# Fitting a helical minibinder to the strands and loops of VNG_1115H

The site posed a mixed chemical problem: its strands displayed small nonpolar side chains among acidic ones, while nearby loops presented an arginine and a tyrosine. A binder had to cover the nonpolar surface without stripping water from charged groups and leaving them unpaired. The target was the probable S-adenosyl-L-methionine-binding protein VNG_1115H from Halobacterium salinarum.

Target sequence: MYATPIGYADTRFETAADAPRQGVETPYAANVQVYESFRGGLVGLEPDDRVVVVWWADDADRDVLAVRDGDRGVFTTRSPARPNPVCITPCELLAVDAADGTLAIRGVDMAHGSPVLDLKPALD

Starting minibinder, 69 residues: SPHMSVSEGERALLERGLEIEARRFLKERYGFDRNNPDNTPDEREAHEAAVEAFLTVFKKILARRLAAQ

Predicted starting complex, target first:
């Protein structure tokens, strides 16, 4: 079984560590580019929607099972350093062009070029 | 550029209009005032990133509409 990326994040951050931390630092906007085969899934997205970006952290250490000197397991955290670095980032949709598959979103925390696996509506 | 065609000039004018509208929209939505002396460098940079991200979408829409003419 494979997770085929639906697109990628176009951000100004060379690594995820360069990105602002959500809820702590000033949120930045960036773009998601959706590949042509998946653009039909964008129908109905509107500005002001809250969307969750599901993405893969390519640079993550995948050999991590414990954090805080062994006091906690990685699955009690949202650290991208985990066996499968599937990350979830709630963002605000600023603009969408479903025809070209381009989104402007605010609140990004992923490195430029990070594969996007899925988009979901946020459940606040 | 030392030379720009009439079509290039028209596109550049339309893109400047898009930038003005993007800045107006984002100011109305998020309240950012470029002239506020209390703005931090991060706030200024984040606002410019939002303008840029917004314009990336609308410049593609504009290009598609012009190509369809």
């Amino acid at each position: 079984m494979y997770a085929t990326p639906i697109g990628y994040a176009d951000t100004r951050f060379e690594t995820a560590a360069d990105a602002p931390r959500q809820g702590v630092e000033t949120p930045y906007a960036a773009n998601v580019q959706v590949y042509e085969s998946f653009r039909g899934g964008l129908v109905g997205l509107e500005p002001d929607d809250r969307v969750v970006v599901v993405w893969w952290a390519d640079d993550a250490d995948r050999d991590v099972l414990a954090v805080r000197d062994g006091d906690r397991g990685v699955f009690t955290t949202r650290s991208p350093a985990r066996p499968n670095p599937v990350c979830i980032t709630p963002c605000e949709l600023l603009a969408v062009d479903a025809a070209d598959g381009t989104l402007a979103i605010r609140g990004v925390d992923m490195a430029h070029g990070s594969p996007v696996l899925d988009l979901k509506p946020a459940l606040d | 550029s030392p030379h720009m065609s009439v079509s290039e000039g028209e596109r550049a004018l339309l893109e400047r209009g898009l930038e003005i509208e993007a800045r107006r929209f984002l100011k109305e939505r998020y309240g950012f005032d470029r002239n506020n002396p209390d703005n931090t460098p991060d706030e200024r940079e984040a606002h410019e990133a939002a303008v840029e991200a917004f314009l990336t979408v609308f410049k593609k829409i504009l290009a598609r509409r012009l190509a369809a003419q």

The binder initially laid its second helix across the target's strands and loops, while Arg29 and Tyr30 reached over from its first helix. Each trial made one or more swaps in the running best. All structures and binding outcomes were computed, not measured.

## Trial 1

For p.Phe25Tyr, p.Asp42Glu and p.Ala49Asp together, the predicted outcome was a gain of affinity. On the first helix, the new tyrosine hydrogen-bonded to target Asp48, where phenylalanine had only grazed target Leu94. On the second, position 49 traded packing against target Tyr28 for a salt bridge with target Arg12, which lost its pairing with binder Glu52. Position 42 stayed peripheral. The new polar pairings plausibly helped, though neither was isolated, and all three swaps were carried forward.

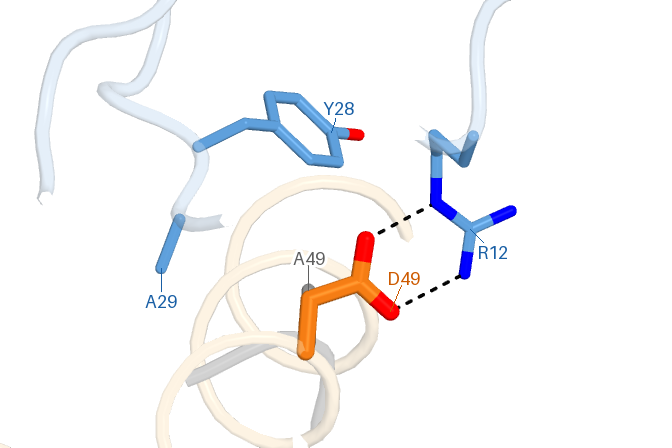
The p.Ala49Asp swap, with the old side chain gray, the new one orange, and target Arg12, Tyr28 and Ala29 blue. Only one of the repeated predictions is pictured each time, with dashes for its possible hydrogen bonds; the discussion ignores those that don't recur across predictions.

## Trial 2

The variant with p.Tyr30His, p.Phe54Leu and p.Ile61His behaved in the prediction as a compromised binder and was dropped. Binder His30 hydrogen-bonded to target Glu92 and Arg106, and binder His61 to target Asp97, while position 54 shifted from target Ala95 to Leu94. Binder Tyr25 lost its hydrogen bond to target Asp48. The added polar contacts may not have repaid the packing given up at positions 30 and 61.

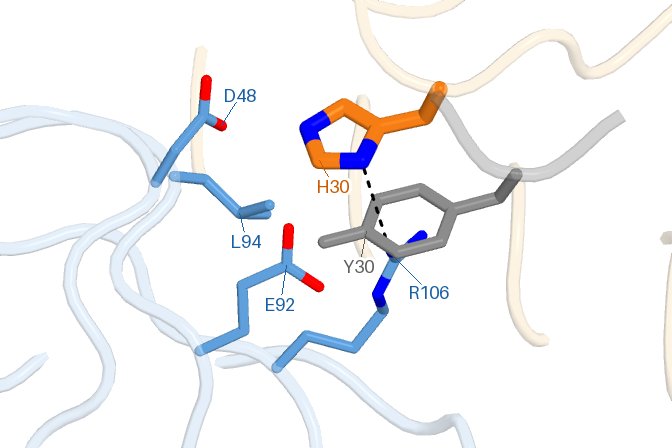
The p.Tyr30His swap with target Asp48, Glu92, Leu94 and Arg106.

## Trial 3

With p.Glu8Pro and p.Phe58Asn, modelled binding slightly outperformed the running best, and both swaps were kept. Position 8, in the first helix, had no persistent target contact either way. At position 58, asparagine only brushed target Ala95, against which the ring had rested. Binder Lys60 settled against target Asp100 and released target Gln33. These contacts did not clearly explain the small gain.

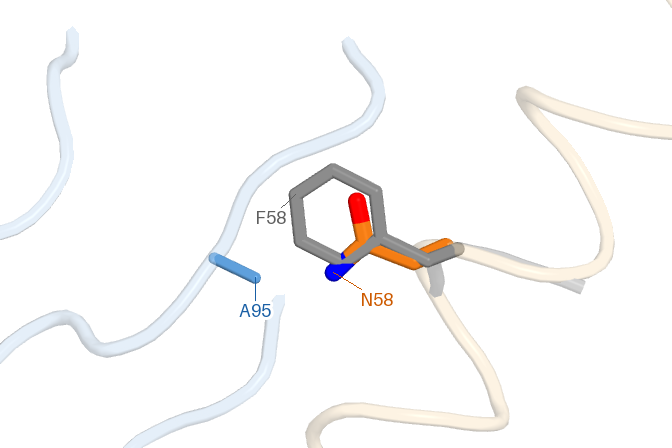
The p.Phe58Asn swap with target Ala95.

## Trial 4

The binder with p.Lys27Arg, p.Val57Met and p.Lys60Arg was expected to bind far less avidly than the running best and was discarded. It could not be placed reliably on the target, so its contacts were unknown. Beforehand, binder Lys27 had no stable partner, Lys60 engaged target Asp100 and Thr102, and binder Val57 nestled against target Ala95 to Asp97 and Thr102 to Ala104. Methionine may have been too long for that seat, but it was never tested alone.

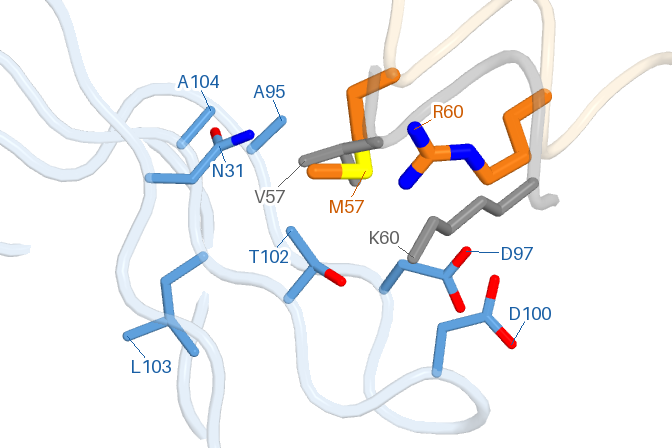
The p.Val57Met and p.Lys60Arg swaps with target Ala95, Asp97, Asp100, Thr102 and Ala104.

## Trial 5

Built from the running best, the variant with p.Tyr30Phe, p.Glu45Ala and p.Ala53Val was predicted to be much the weaker binder and was not kept. Removing the hydroxyl at position 30 cost the hydrogen bond to target Glu92. Alanine at 45 gave up the salt bridge to target Arg12 and the hydrogen bond to target Tyr28. Binder Val53 still packed against the strands but lacked the backbone hydrogen bond with target Asn31. Binder Thr56 and Val57 also lost packing, as though the branched side chain had propped the helix away.

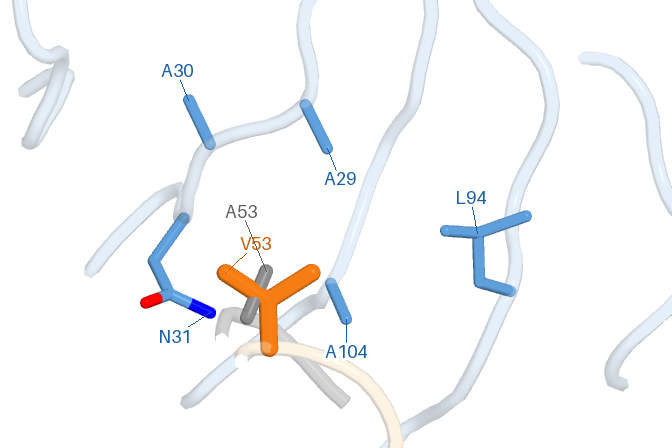
The p.Ala53Val swap with target Ala30, Asn31 and Ala104.

## Trial 6

With p.Ala46Thr and p.Thr56Ser, the modelled binder fell far short of the running best, and both swaps were dropped. Binder Thr46 spread from target Tyr28 onto Thr26 and Pro27, and binder Ser56 replaced packing against target Asn31 with a hydrogen bond. Between them, binder Ala53 lost its hold on target Ala30 and Asn31, suggesting that the new contacts came at the expense of the helix's seating.

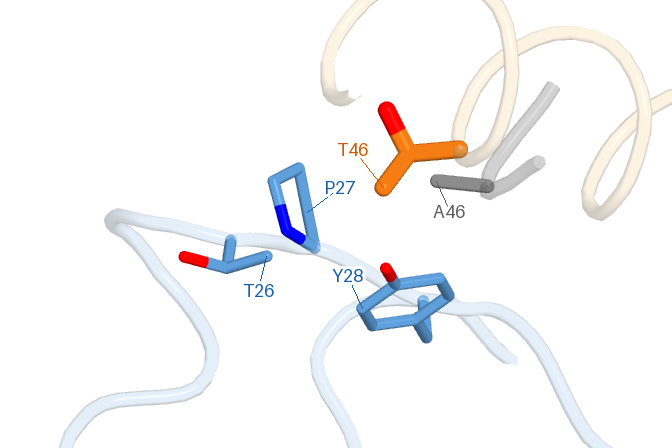
The p.Ala46Thr swap with target Thr26, Pro27 and Tyr28.

## Trial 7

For p.Phe54Met, the predicted outcome was a gain of affinity, and the swap joined the running best. This second-helix phenylalanine had only skimmed target Leu94, Ala95 and Ala104, whereas methionine packed against Leu94. A flexible nonpolar chain probably followed the leucine's contour better than a rigid ring. Binder Tyr25 also gained packing against target Asp48. Leucine had reached target Leu94 in trial 2, but the accompanying swaps obscured its effect.

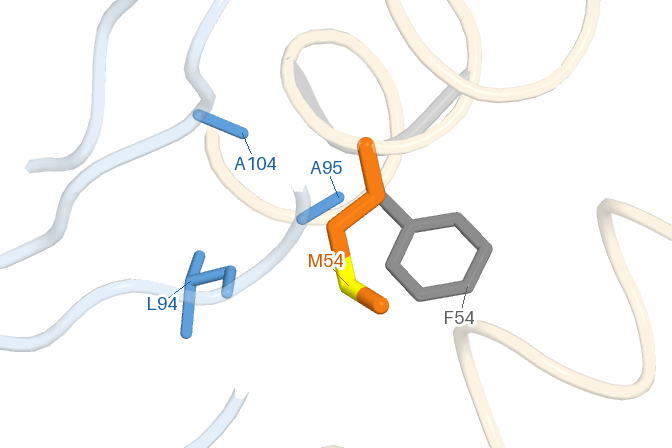
The p.Phe54Met swap with target Leu94, Ala95 and Ala104.

## Trial 8

The variant with p.Arg29Lys, p.Glu45Tyr and p.Lys60Arg behaved as a poorer binder in the prediction and was set aside. Binder Lys29 preserved the salt bridge to target Asp48, and binder Arg60 still engaged target Asp100 and Thr102 while adding Gln33. Binder Tyr45, however, lost target Arg12 and scarcely reached Tyr28. Removing the acid seemed the likeliest cost.

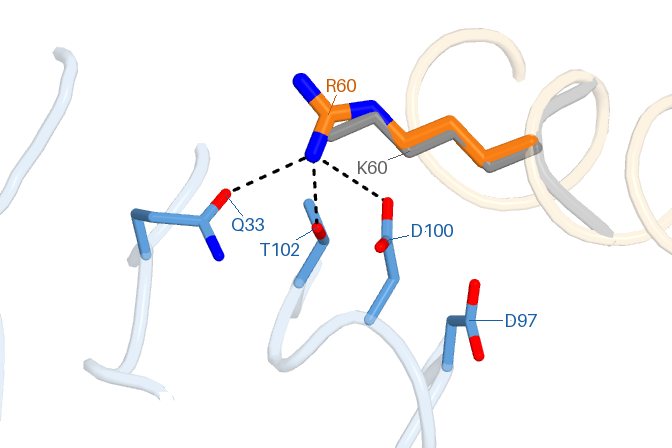
The p.Lys60Arg swap with target Gln33, Asp97, Asp100 and Thr102.

## Trial 9

The p.Glu43Gln variant's predicted binding paralleled the running best, so glutamate stayed. Both side chains merely grazed target Thr26 from the second helix, and the charge apparently mattered little at this edge. A hydrogen bond gained between binder Lys60 and target Gln33 brought no evident benefit.

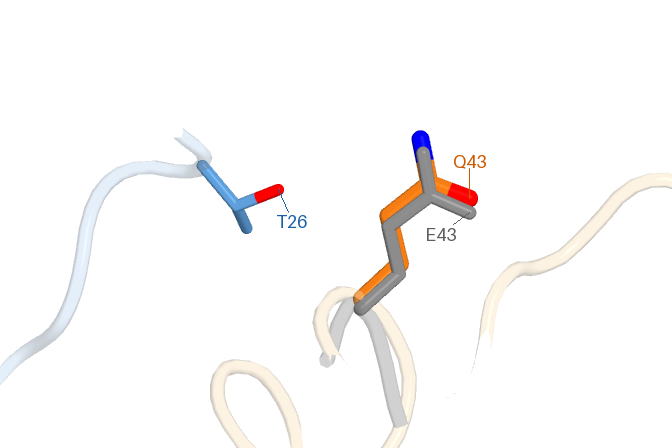
The p.Glu43Gln swap with target Thr26.

## Trial 10

The binder with p.Tyr30Phe, p.Asp49Glu and p.Lys60Arg was expected to bind less avidly than the running best and was not retained. The longer acid at 49 kept the bridge to target Arg12 and reached target Tyr28 and the Ala29 backbone. Binder Glu45 meanwhile lost its grip on that tyrosine, so the acids may have competed for space. Binder Phe30 again lacked the hydrogen bond to target Glu92, and binder Arg60 again added one to target Gln33.

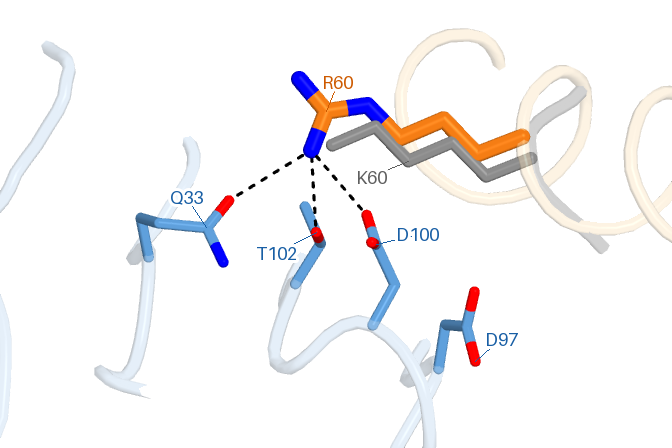
The p.Lys60Arg swap beside target Gln33, Asp97, Asp100 and Thr102.

## Trial 11

Introducing p.Ala46Phe and p.Asn58Leu gave a binder predicted to be weaker than the running best, and neither was kept. The ring at 46 covered target Thr26, Pro27 and Tyr28, while leucine at 58 found no lasting partner. Packing was lost between binder Leu26 and target Leu94, and between binder Glu45 and target Arg12. As with threonine, bulk at 46 may have disturbed the fit elsewhere.

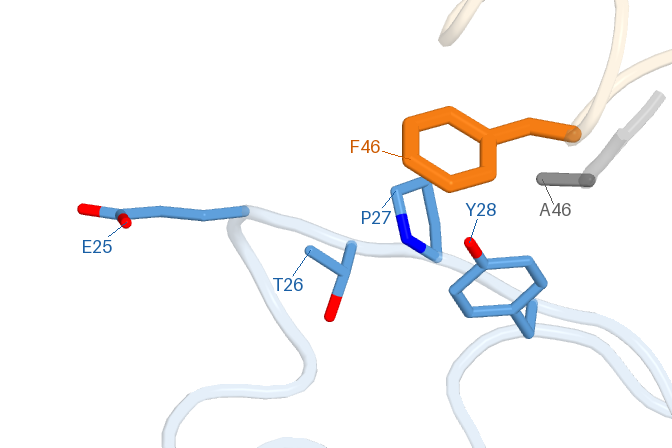
The p.Ala46Phe swap with target Glu25, Thr26, Pro27 and Tyr28.

## Trial 12

With p.Glu45Tyr and p.Ala50Tyr, the modelled binder greatly underperformed the running best and was discarded. Binder Tyr45 lay against target Tyr28 without the glutamate's salt bridge or hydrogen bond. Binder Tyr50 pressed on target Leu94, which alanine had hardly touched, while binder Tyr25, Leu26 and Tyr30 each lost some packing. The ring at 50 may have crowded the first helix.

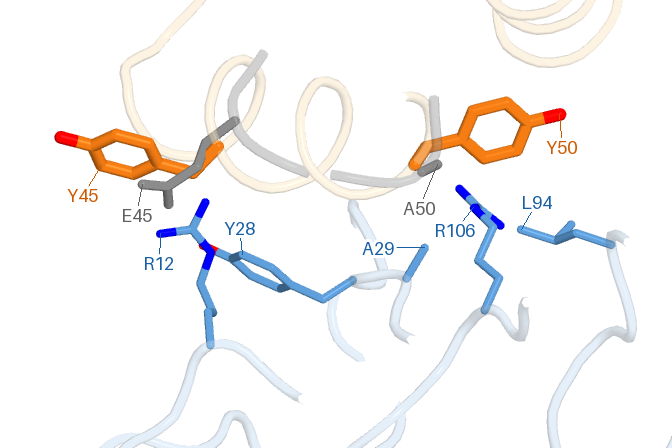
The p.Glu45Tyr and p.Ala50Tyr swaps with target Arg12, Tyr28 and Leu94.

## Trial 13

For p.Ala53Thr, the predicted outcome was a large loss of affinity, so alanine stayed. Threonine kept target Ala104 but shifted from target Ala30 to Ala29 and lost the backbone hydrogen bond with target Asn31. On the other helix, binder Tyr30 lost its hydrogen bond to target Glu92 and its packing against Leu94. Together with valine in trial 5, this single swap suggested that the helix lay too close to the strands to admit a branched side chain here.

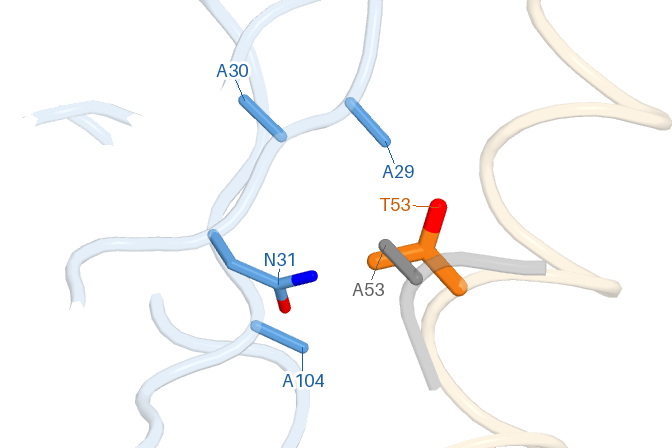
The p.Ala53Thr swap with target Ala29, Ala30, Asn31 and Ala104.

## Trial 14

Variant p.Glu42Val behaved in the prediction as an equivalent of the running best and was not adopted. Valine, early in the second helix, rested against target Thr26 and Tyr28, which glutamate had only brushed. This rim contact was perhaps too exposed to contribute much.

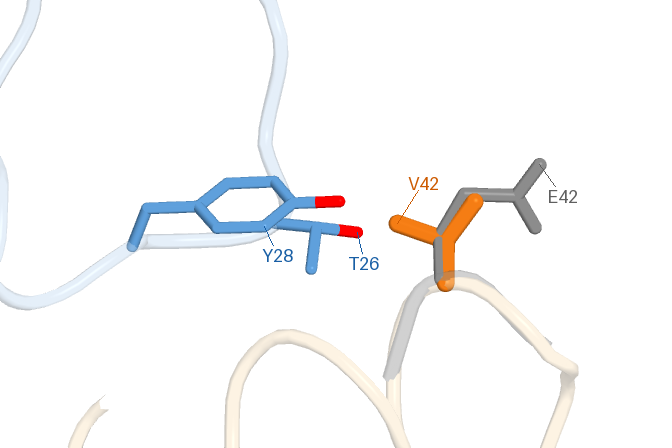
The p.Glu42Val swap with target Thr26 and Tyr28.

## Trial 15

The p.Tyr25Arg variant's computed binding matched the running best, which kept its tyrosine. Arginine replaced the hydrogen bond and packing at target Asp48 with a salt bridge, and hydrogen-bonded to the backbone of target Leu94. Either a neutral or a charged donor apparently suited that carboxylate.

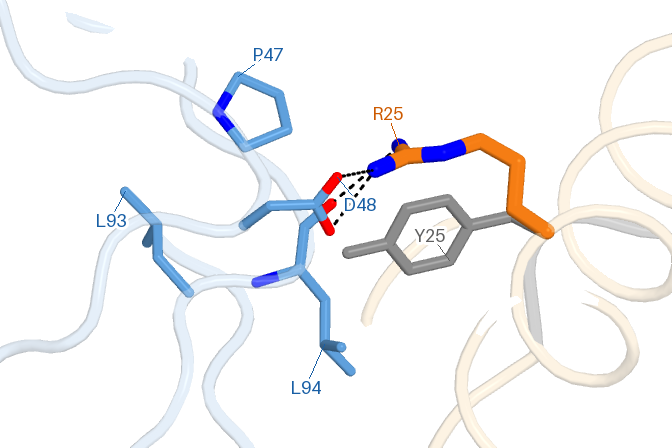
The p.Tyr25Arg swap with target Pro47, Asp48, Leu93 and Leu94.

## Trial 16

The binder with p.Glu45Asp was expected to bind about as avidly as the running best, and glutamate remained. The shorter acid scarcely reached target Arg12 and Tyr28, giving up both the salt bridge and the hydrogen bond, while binder Asp49 gained packing against that arginine. Glutamate's particular contacts thus looked dispensable, perhaps because negative charge remained nearby and Asp49 compensated.

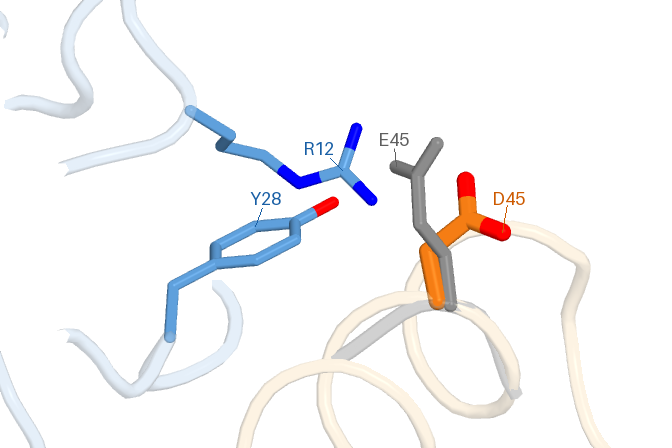
The p.Glu45Asp swap with target Arg12 and Tyr28.

## Trial 17

Built from the running best, the variant with p.Glu45Trp and p.Met54Phe was predicted to be by far the weaker binder and was dropped. Tryptophan removed the charge near target Arg12 and made only glancing contact with target Tyr28. Phenylalanine undid the packing against target Leu94 gained in trial 7, and binder Ala53 slipped off target Ala104. Both swaps probably contributed.

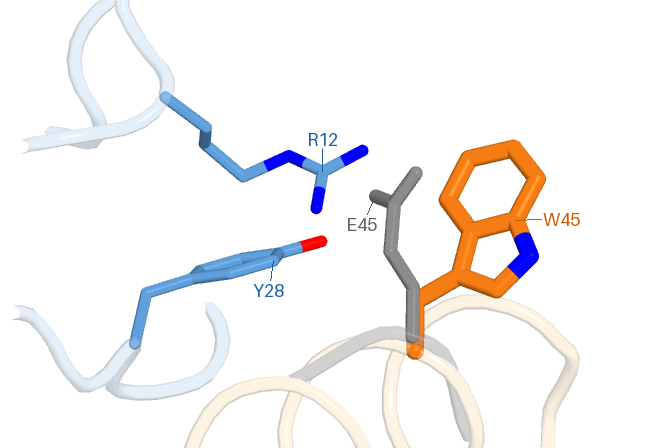
The p.Glu45Trp swap with target Arg12 and Tyr28.

## Trial 18

With p.Ala46Met, p.Asp49Leu and p.Ala50Tyr, the modelled binder fell far below the running best and was not kept. Binder Met46 stayed on target Tyr28, and binder Leu49 touched target Arg12 and Tyr28 but could form no salt bridge. Binder Tyr50 made extensive contact with target Pro27 to Ala29, Leu94 and Arg106. Yet the first helix lost the same packing as in trial 12, again suggesting that this ring acted as a wedge.

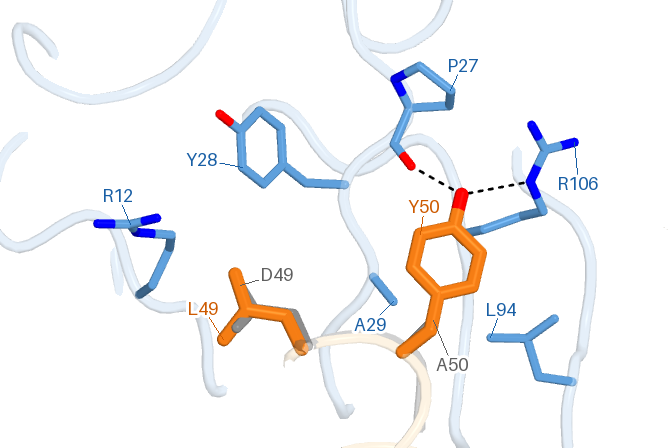
The p.Ala50Tyr and p.Asp49Leu swaps with target Arg12, Pro27, Tyr28, Leu94 and Arg106.

## What the predictions favored

The best design overall came from trial 7 and carried p.Glu8Pro, p.Phe25Tyr, p.Asp42Glu, p.Ala49Asp, p.Phe54Met and p.Phe58Asn. Its predicted binding was far better than that of the start, and its interface was confidently modelled.

Final sequence: SPHMSVSPGERALLERGLEIEARRYLKERYGFDRNNPDNTPEEREAHEDAVEAMLTVNKKILARRLAAQ

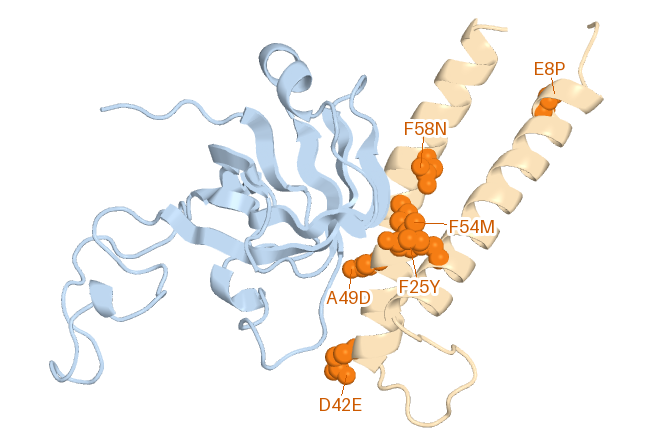
The final complex, with the target pale blue, the binder pale orange, and side chains that differ from the start as orange spheres.

The predictions favored a second helix seated closely on the target's strands, with a small Ala53, a compact Val57 and a flexible Met54, flanked by Thr56 and Ile61. Binder Met54 shared target Leu94 with binder Leu26 and Tyr30.

Around that core, they favored complementary polar groups. Tyrosine or arginine at binder position 25, along with Arg29, met target Asp48, and the hydroxyl of binder Tyr30 met target Glu92. Binder Lys60 and Arg64 paired with target Asp100 and Asp97, respectively. Near target Arg12, the preferred binder had aspartate at 49 and either acid at 45, while positions 42 and 43 tolerated the swaps tried.

The clearest thing to avoid was branching at binder position 53. Combined swaps also argued, less directly, against bulk at 46 and 50, a longer chain at 57, and removal of the acids at 45 and 49 or the hydroxyl at 30. Larger side chains often gained local contacts while predicted binding fell, so a new contact was best judged by what the rest of the interface gave up for it.